Nanobody design against a DUF1064 domain-containing protein

Target, a DUF1064 domain-containing protein: MDGYTFDSLSEARRYGELKIEELAGNISALKVHPRFCLDVNGVHVCDYEADFTYCRNGRFVVEDVKSTATVTRLYRVKKKLMLAVLGITIQEVYGT

Starting nanobody, numbered sequentially along the chain: EVQLVESGGGLVQAGGSLRLSCVASGITVRYAALAWYRQPPGNERDWVATIAVGKITYADSVKGRFTVSRDNAKNTLYLQMNSLEPEDTATYYCWDNQNRIWGQGTLVTVSS

The two are predicted to dock like this:
């Protein structure tokens, strides 16, 4: 889909929805699989790869498409680091 | 193409102040996670400060003396350095967390 490879049908479906919103002008700067360095006081701990980032109503959104089966221990640690290190609360979107 | 261009370095007496600028292109500073690093002569790069969407953090050695800020209209990151010490002598670099791009650096020399 537009040269991207998605990890699930839910992620691919969400991309289609976000692309429609971008074309309609409701969001901007849509990125797929953006990576964040999670460094604590200059020491690299890990990377976090979000599903999407975009801007909506002047706010920067970091989005991850989840199901109950994909909320792993490692994901929960990275979610905490995103908040603690970068001040970013991940928007979790559950596939239906 | 992402580019970061530092400026504002120079020679300053101990106790003085200096403000560095990092002008960005190819990214929007408002939404970026950016950092300042410094490399003292003959040493490795040391982390100075990070500014992200919801958080600003500083190395212990600069807390209370240095302030990071940004001007979104000018797409520019700033480092205000006060109470400078000779140990602050270094080349200062701007760094983009997401694209992993360095600027070319600007030299700060603090004389005693």
């Amino acid at each position: 889909m537009d040269g991207y490879t998605f990890d699930s049908l839910s992620e691919a479906r969400r991309y289609g929805e976000l692309k429609i919103e971008e074309l309609a002008g409701n969001i901007s700067a849509l990125k797929v699989h953006p990576r964040f360095c999670l460094d604590v006081n200059g020491v690299h701990v890990c990377d976090y790869e979000a599903d999407f980032t975009y801007c909506r109503n002047g706010r920067f959104v970091v989005e991850d498409v989840k199901s109950t089966a994909t909320v792993t221990r490692l994901y929960r640690v990275k979610k905490k680091l995103m908040l603690a290190v970068l001040g970013i609360t991940i928007q979790e979107v559950y596939g239906t | 193409e992402v580019q970061l261009v530092e400026s504002g370095g120079g020679l300053v007496q101990a106790g003085g102040s200096l403000r560095l600028s990092c002008v960005a292109s190819g990214i929007t500073v408002r939404y970026a996670a950016l950092a300042w690093y410094r490399q003292p002569p003959g040493n490795e790069r040391d982390w100075v400060a990070t500014i992200a969407v919801g958080k600003i953090t500083y190395a212990d050695s600069v807390k209370g003396r240095f302030t990071v800020s940004r001007d979104n209209a000018k797409n520019t990151l700033y480092l205000q350095m006060n109470s400078l010490e000779p140990e602050d002598t270094a080349t200062y670099y701007c760094w983009d967390n997401q694209n992993r791009i360095w600027g070319q650096g600007t030299l700060v020399t603090v004389s005693s």

All structures and effects on binding described here were computed, and none was measured in an experiment.

1. N97L replaced a CDR3 asparagine that lay against target C37 and hydrogen-bonded to its backbone. Relative to the parent (the best design so far, here the starting one), it was predicted to be detrimental to binding. The variant could not be placed reliably on the target, possibly because leucine cannot make that hydrogen bond.

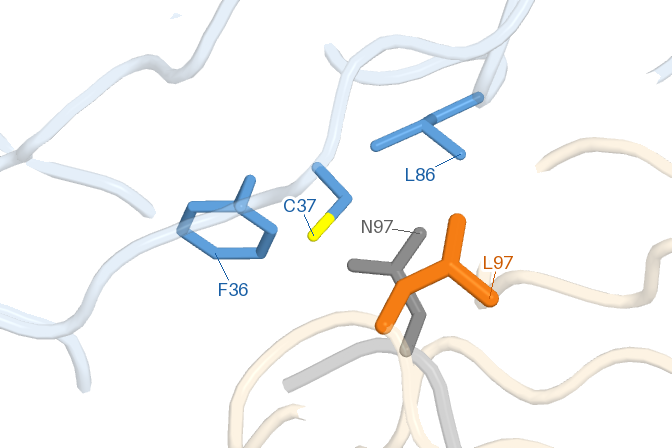
N97L near target F36, C37 and L86, with the old side chain gray, the new one orange and target residues blue. Throughout, dashed lines are the polar contacts of just the one model drawn; some don't hold up in repeat predictions, and the text doesn't count them.

2. Q98V changed the next CDR3 residue, which rested on target F36. The replacement was likely a wash, and the parent was kept. Valine also rested on F36, suggesting that this contact needed a nonpolar surface more than glutamine's amide.

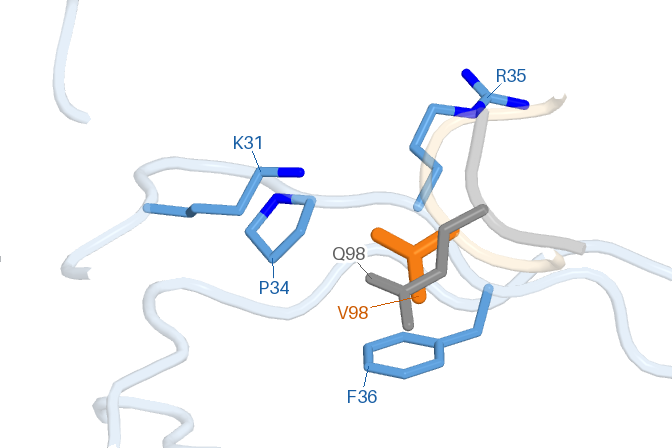
Q98V with target K31, P34, R35 and F36.

3. R100Y removed a CDR3 arginine that formed a salt bridge with target D47, lay against C37 and sat near the like charge of R35. Predicted recognition of the target was poorer. No dependable pose emerged, leaving it unclear whether the lost charge or the rigid ring was responsible.

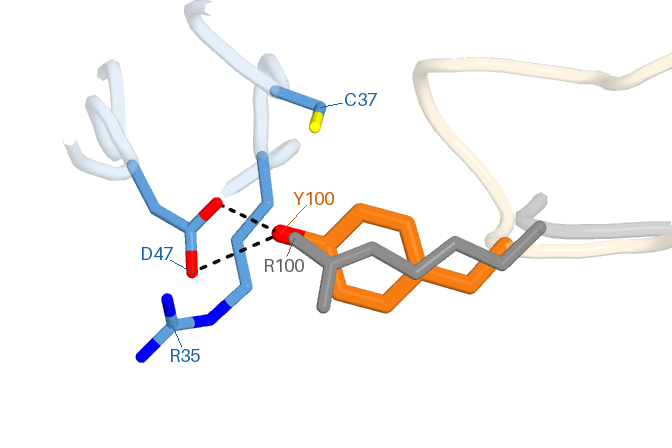
R100Y with target R35, C37 and D47.

4. A33V enlarged a CDR1 residue that only grazed target L86. The prediction was a much better binder, and it became the parent. V33 packed against both F36 and L86 of the target, although binder V53 lost contact with target I88. The two extra methyl groups probably filled a hydrophobic gap that alanine had left open.

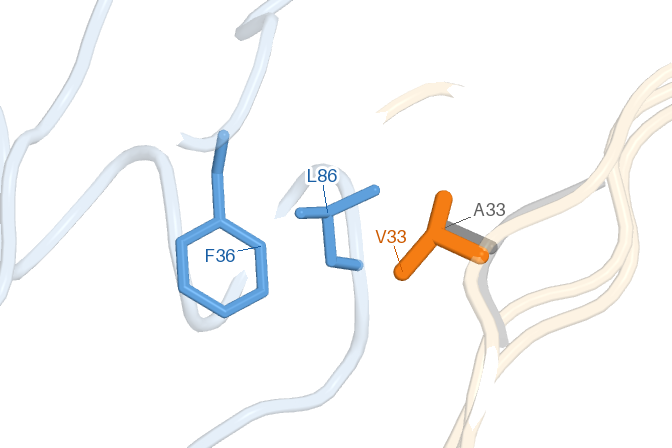
A33V with target F36 and L86.

5. G54N added a side chain in CDR2, where glycine brushed target L86 and G87. It was predicted to be neutral for binding and was not kept. Asparagine only brushed G87, and its amide apparently found no partner.

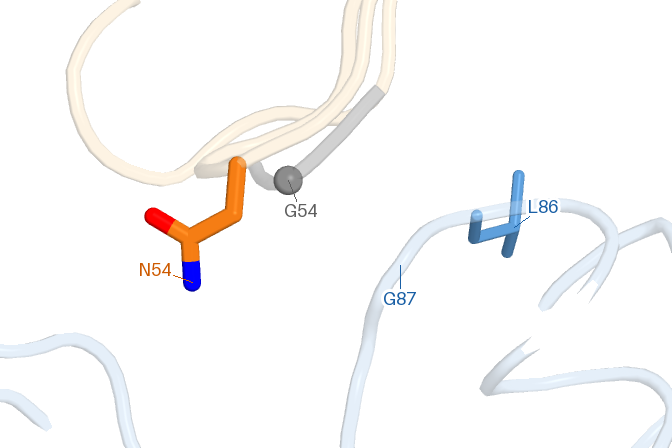
G54N with target L86 and G87.

6. N97F put an aromatic ring in place of the asparagine bonded to the backbone of target C37. This was likely a large setback. The model gave no trustworthy pose. Like leucine, phenylalanine has no side-chain hydrogen-bonding group, and its bulk may have crowded the target strand.

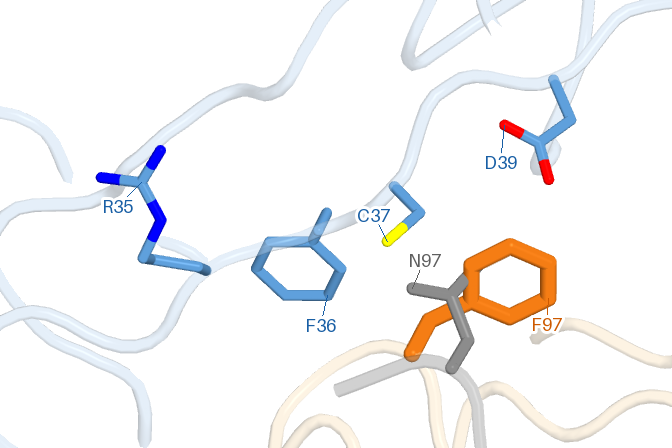
N97F with target R35, F36, C37 and D39.

7. R100Y was tried on the V33 parent, where arginine still paired with target D47 and lay beside R35 and C37. Modelled recognition was much poorer. The pose was again uncertain, so the added packing at binder position 33 did not appear to compensate for tyrosine here.

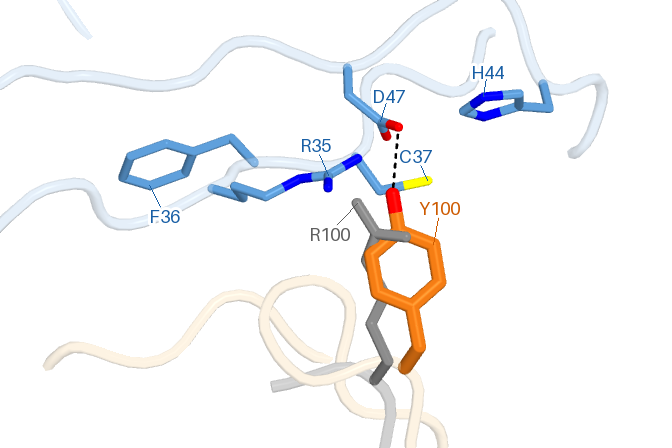
R100Y with target R35, F36, C37, H44 and D47.

8. N97Y exchanged the asparagine on target C37 for a ring bearing a hydroxyl. The result was a far worse predicted binder, with no reliable placement on the target. Tyrosine can hydrogen-bond, but its hydroxyl lies much farther out than asparagine's amide. The three replacements together suggested a need for a short polar group.

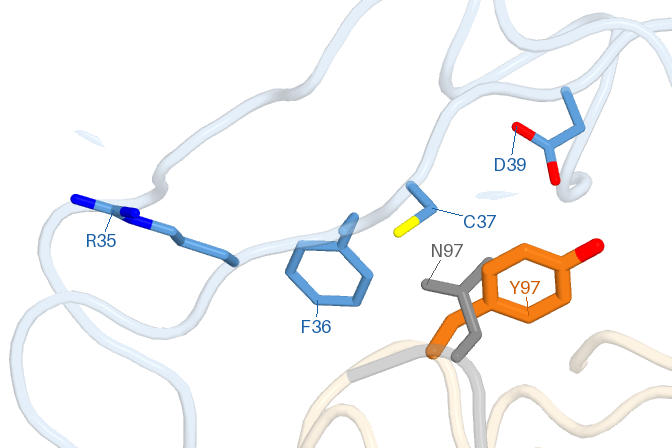
N97Y with target R35, F36, C37 and D39.

9. R100I substituted a branched aliphatic residue for the arginine that contacted target C37 and D47. Its likely effect on binding was neutral, and the parent stayed. Isoleucine made only glancing contact with C37. The salt bridge thus seemed dispensable, perhaps because repulsion from target R35 offset its benefit, and lost charge alone could not explain the tyrosine results.

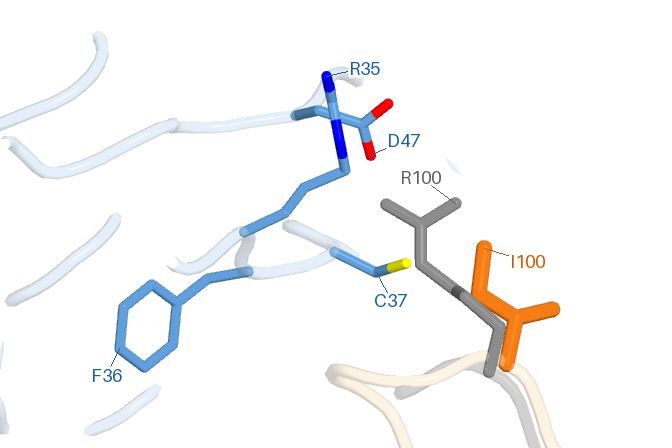
R100I with target R35, F36, C37 and D47.

10. G54A added a methyl group to the glycine at the edge of target L86 and G87. It was likely a wash and was not carried forward. Alanine kept both light contacts, and binder K55 gained packing against G87, which apparently added little.

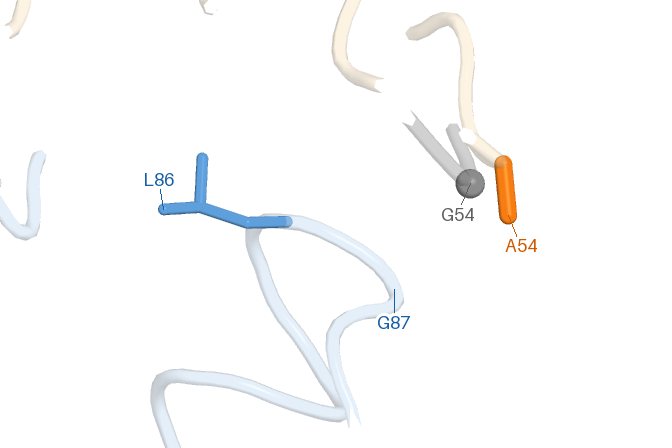
G54A with target L86 and G87.

11. W95I shrank a CDR3 tryptophan that lay against target C37. Computed recognition of the target was much poorer. Isoleucine held no lasting contact with the target, and a new contact between binder K55 and target G87 did not make up for it. The broad indole ring was probably needed to reach C37, and may also have supported the CDR3 loop.

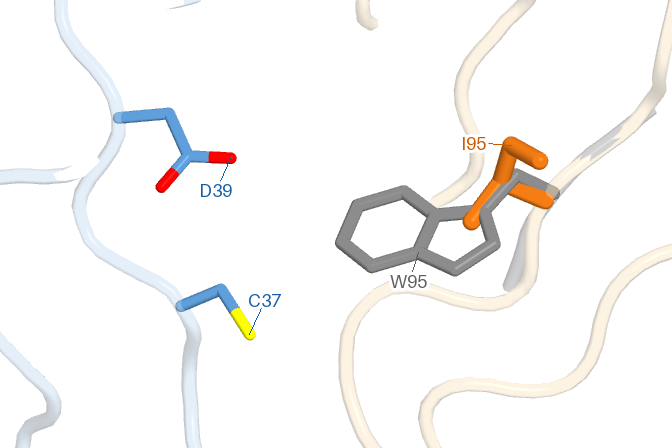
W95I with target C37 and D39.

12. A52S added a hydroxyl to a CDR2 alanine that packed against target L86. This gave a better predicted binder, which became the parent. Serine kept the packing and hydrogen-bonded to the L86 backbone, while binder V53 regained target I88. The hydroxyl probably satisfied a backbone polar group at little cost in space.

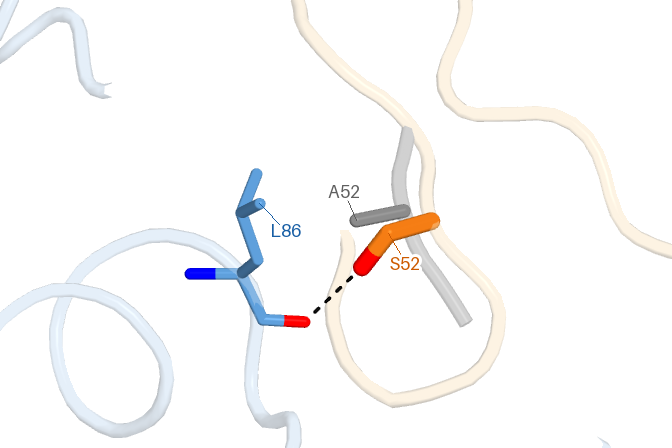
A52S with target L86.

13. S52Y put a large aromatic residue where serine touched target L86 and bonded to its backbone. It was predicted to be strongly detrimental to binding. The complex could not be modelled with confidence. A site that accommodated alanine and serine probably had no room for a ring.

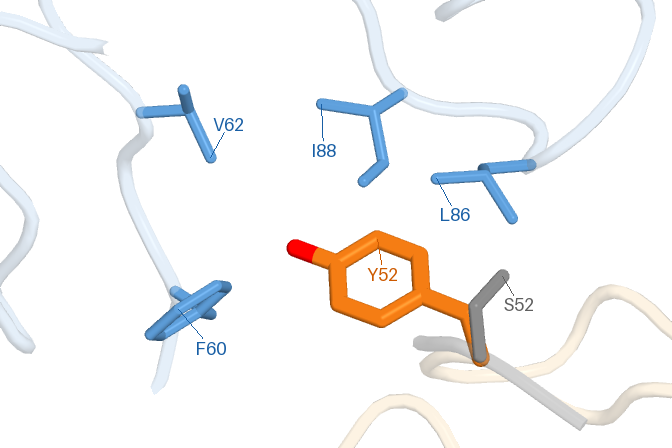
S52Y with target F60, V62, L86 and I88.

14. S52D swapped the same serine, with its bond to the target L86 backbone, for an acidic residue. This was likely a major setback, and no convincing pose was found. Aspartate is fairly small, but burying its charge beside a leucine would be costly, and a carboxylate cannot donate a hydrogen bond as a hydroxyl can.

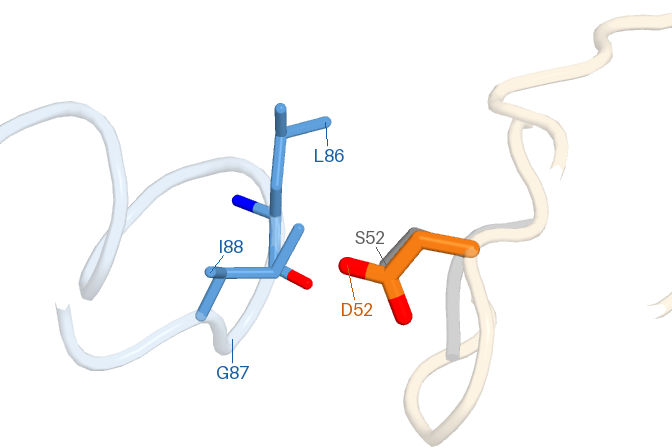
S52D, laid onto the parent's pose, with target L86, G87 and I88.

15. G54L placed a bulky hydrophobic residue at the glycine that skimmed target L86 and G87. Predicted recognition was far poorer. Leucine only skimmed G87, and binder V53 lost target I88. Since alanine and asparagine had been tolerated, though before S52 was present, glycine itself did not seem essential. Leucine may have shifted CDR2 without gaining any packing in return.

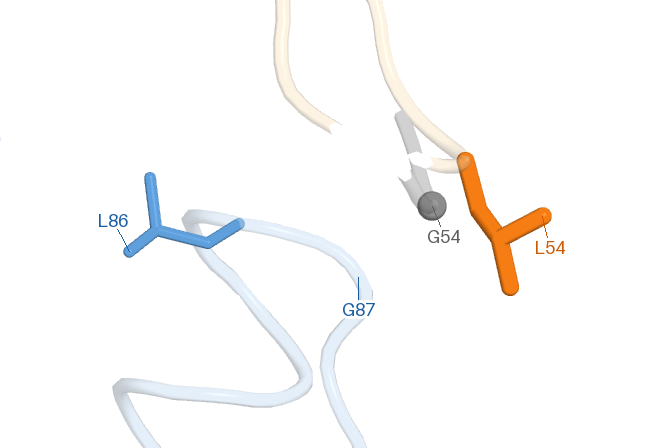
G54L with target L86 and G87.

16. R30K exchanged one basic residue for another at a CDR1 position with no persistent target contact. No change in binding was predicted, and the parent was retained. Lysine grazed target G58, and binder Y31 gained a hydrogen bond to the G58 backbone. These peripheral contacts seemed to count for little.

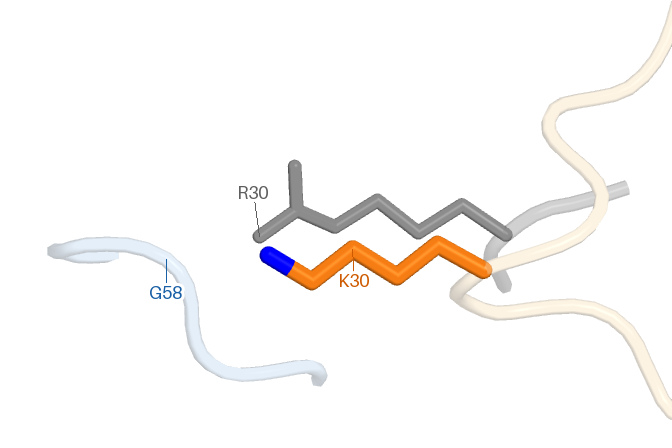
R30K with target G58.

17. Q98V was tried on the parent carrying V33 and S52, where glutamine still rested on target F36. It was predicted to be beneficial for binding and became the new parent. Valine packed against both P34 and F36 of the target, and binder R100 gained a hydrogen bond to the backbone of target R35. Neither addition had appeared in step 2, so the benefit may have depended on how the intervening replacements seated the nanobody.

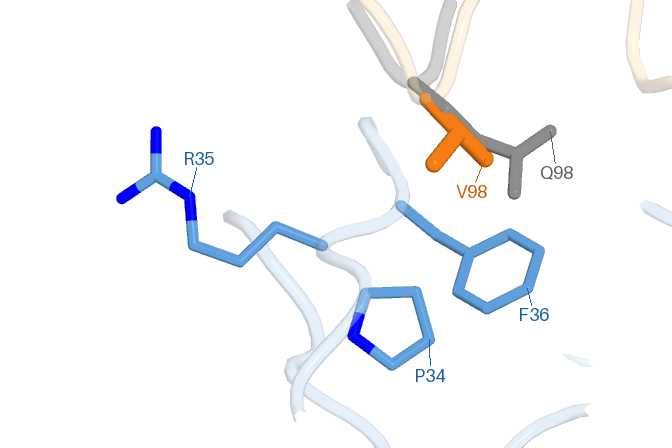
Q98V with target P34, R35 and F36.

18. Y31F removed the hydroxyl from a CDR1 tyrosine lying against target C55 and F60. The replacement was likely a wash, and tyrosine was kept. Phenylalanine preserved both contacts and added one with target G58, suggesting that the ring did most of the work.

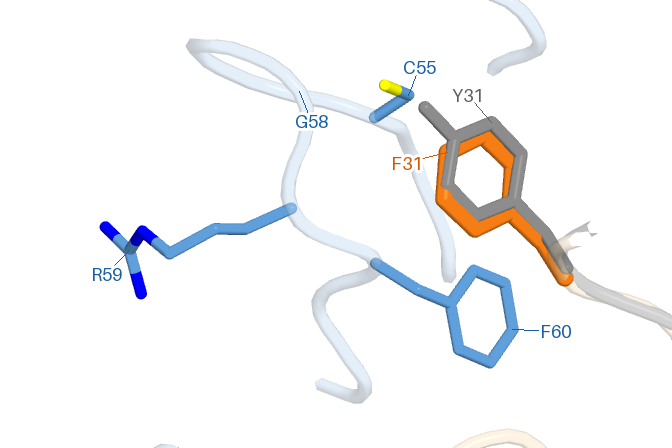
Y31F with target C55, G58, R59 and F60.

19. R100Y was tried on the V98 parent, where arginine bonded to the backbone of target R35 as well as contacting C37 and D47. Modelled recognition was much poorer. Tyrosine packed against R35 and C37 and hydrogen-bonded to D47, but binder V53, K55 and W95 lost their packing on target I88, L86 and C37, respectively. Accommodating the ring may have pulled the rest of the interface out of position.

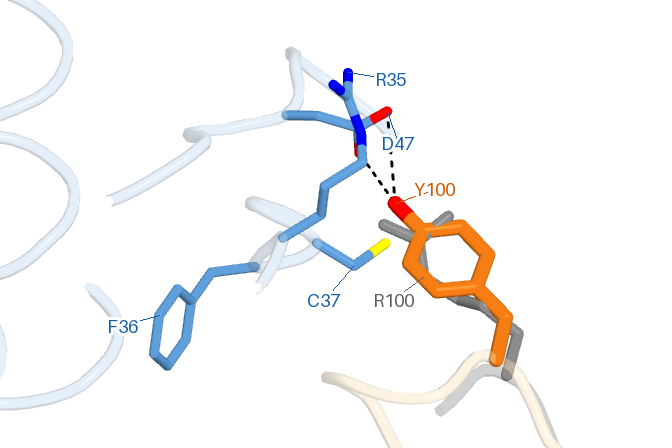
R100Y with target R35, F36, C37 and D47.

The best design came from step 17 and carried A33V+A52S+Q98V. It was predicted to bind far better than the starting nanobody, with a confidently modelled interface.

Final nanobody: EVQLVESGGGLVQAGGSLRLSCVASGITVRYAVLAWYRQPPGNERDWVATISVGKITYADSVKGRFTVSRDNAKNTLYLQMNSLEPEDTATYYCWDNVNRIWGQGTLVTVSS

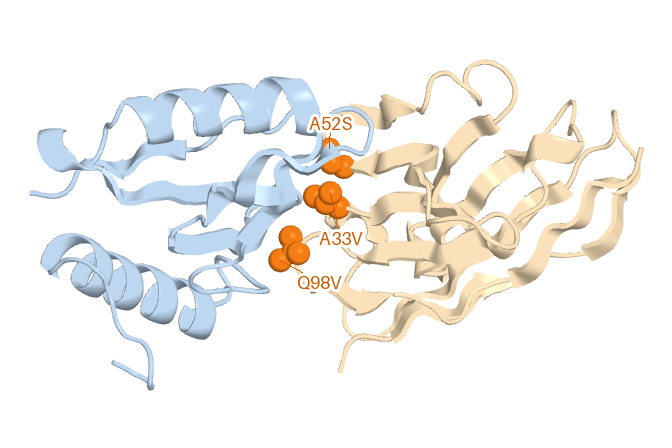
The final complex, with the target pale blue, the binder pale orange and the side chains that differ from the start shown as orange spheres.

Overall, the predictions favored compact hydrophobic packing around target F36 and L86, together with hydrogen bonds to the target backbone from short polar side chains. Valine at binder position 33 spanned F36 and L86, and valine at 98 covered P34 and F36 in the final design. Serine at 52 suited the backbone of target L86, while asparagine at 97 and tryptophan at 95 suited target C37. Either aromatic residue tried at binder position 31 served against target C55 and F60. Binder W47 (on target N41 and G42), V53 (on F60 and I88) and K55 (on A84 and L86) completed the interface but were never varied.

The predictions disfavored leucine or aromatic residues at binder position 97, tyrosine or aspartate at 52, leucine at 54 and isoleucine at 95. At position 100, arginine paired with target D47 and isoleucine was tolerated on an earlier parent, but tyrosine lowered predicted binding on every parent tried.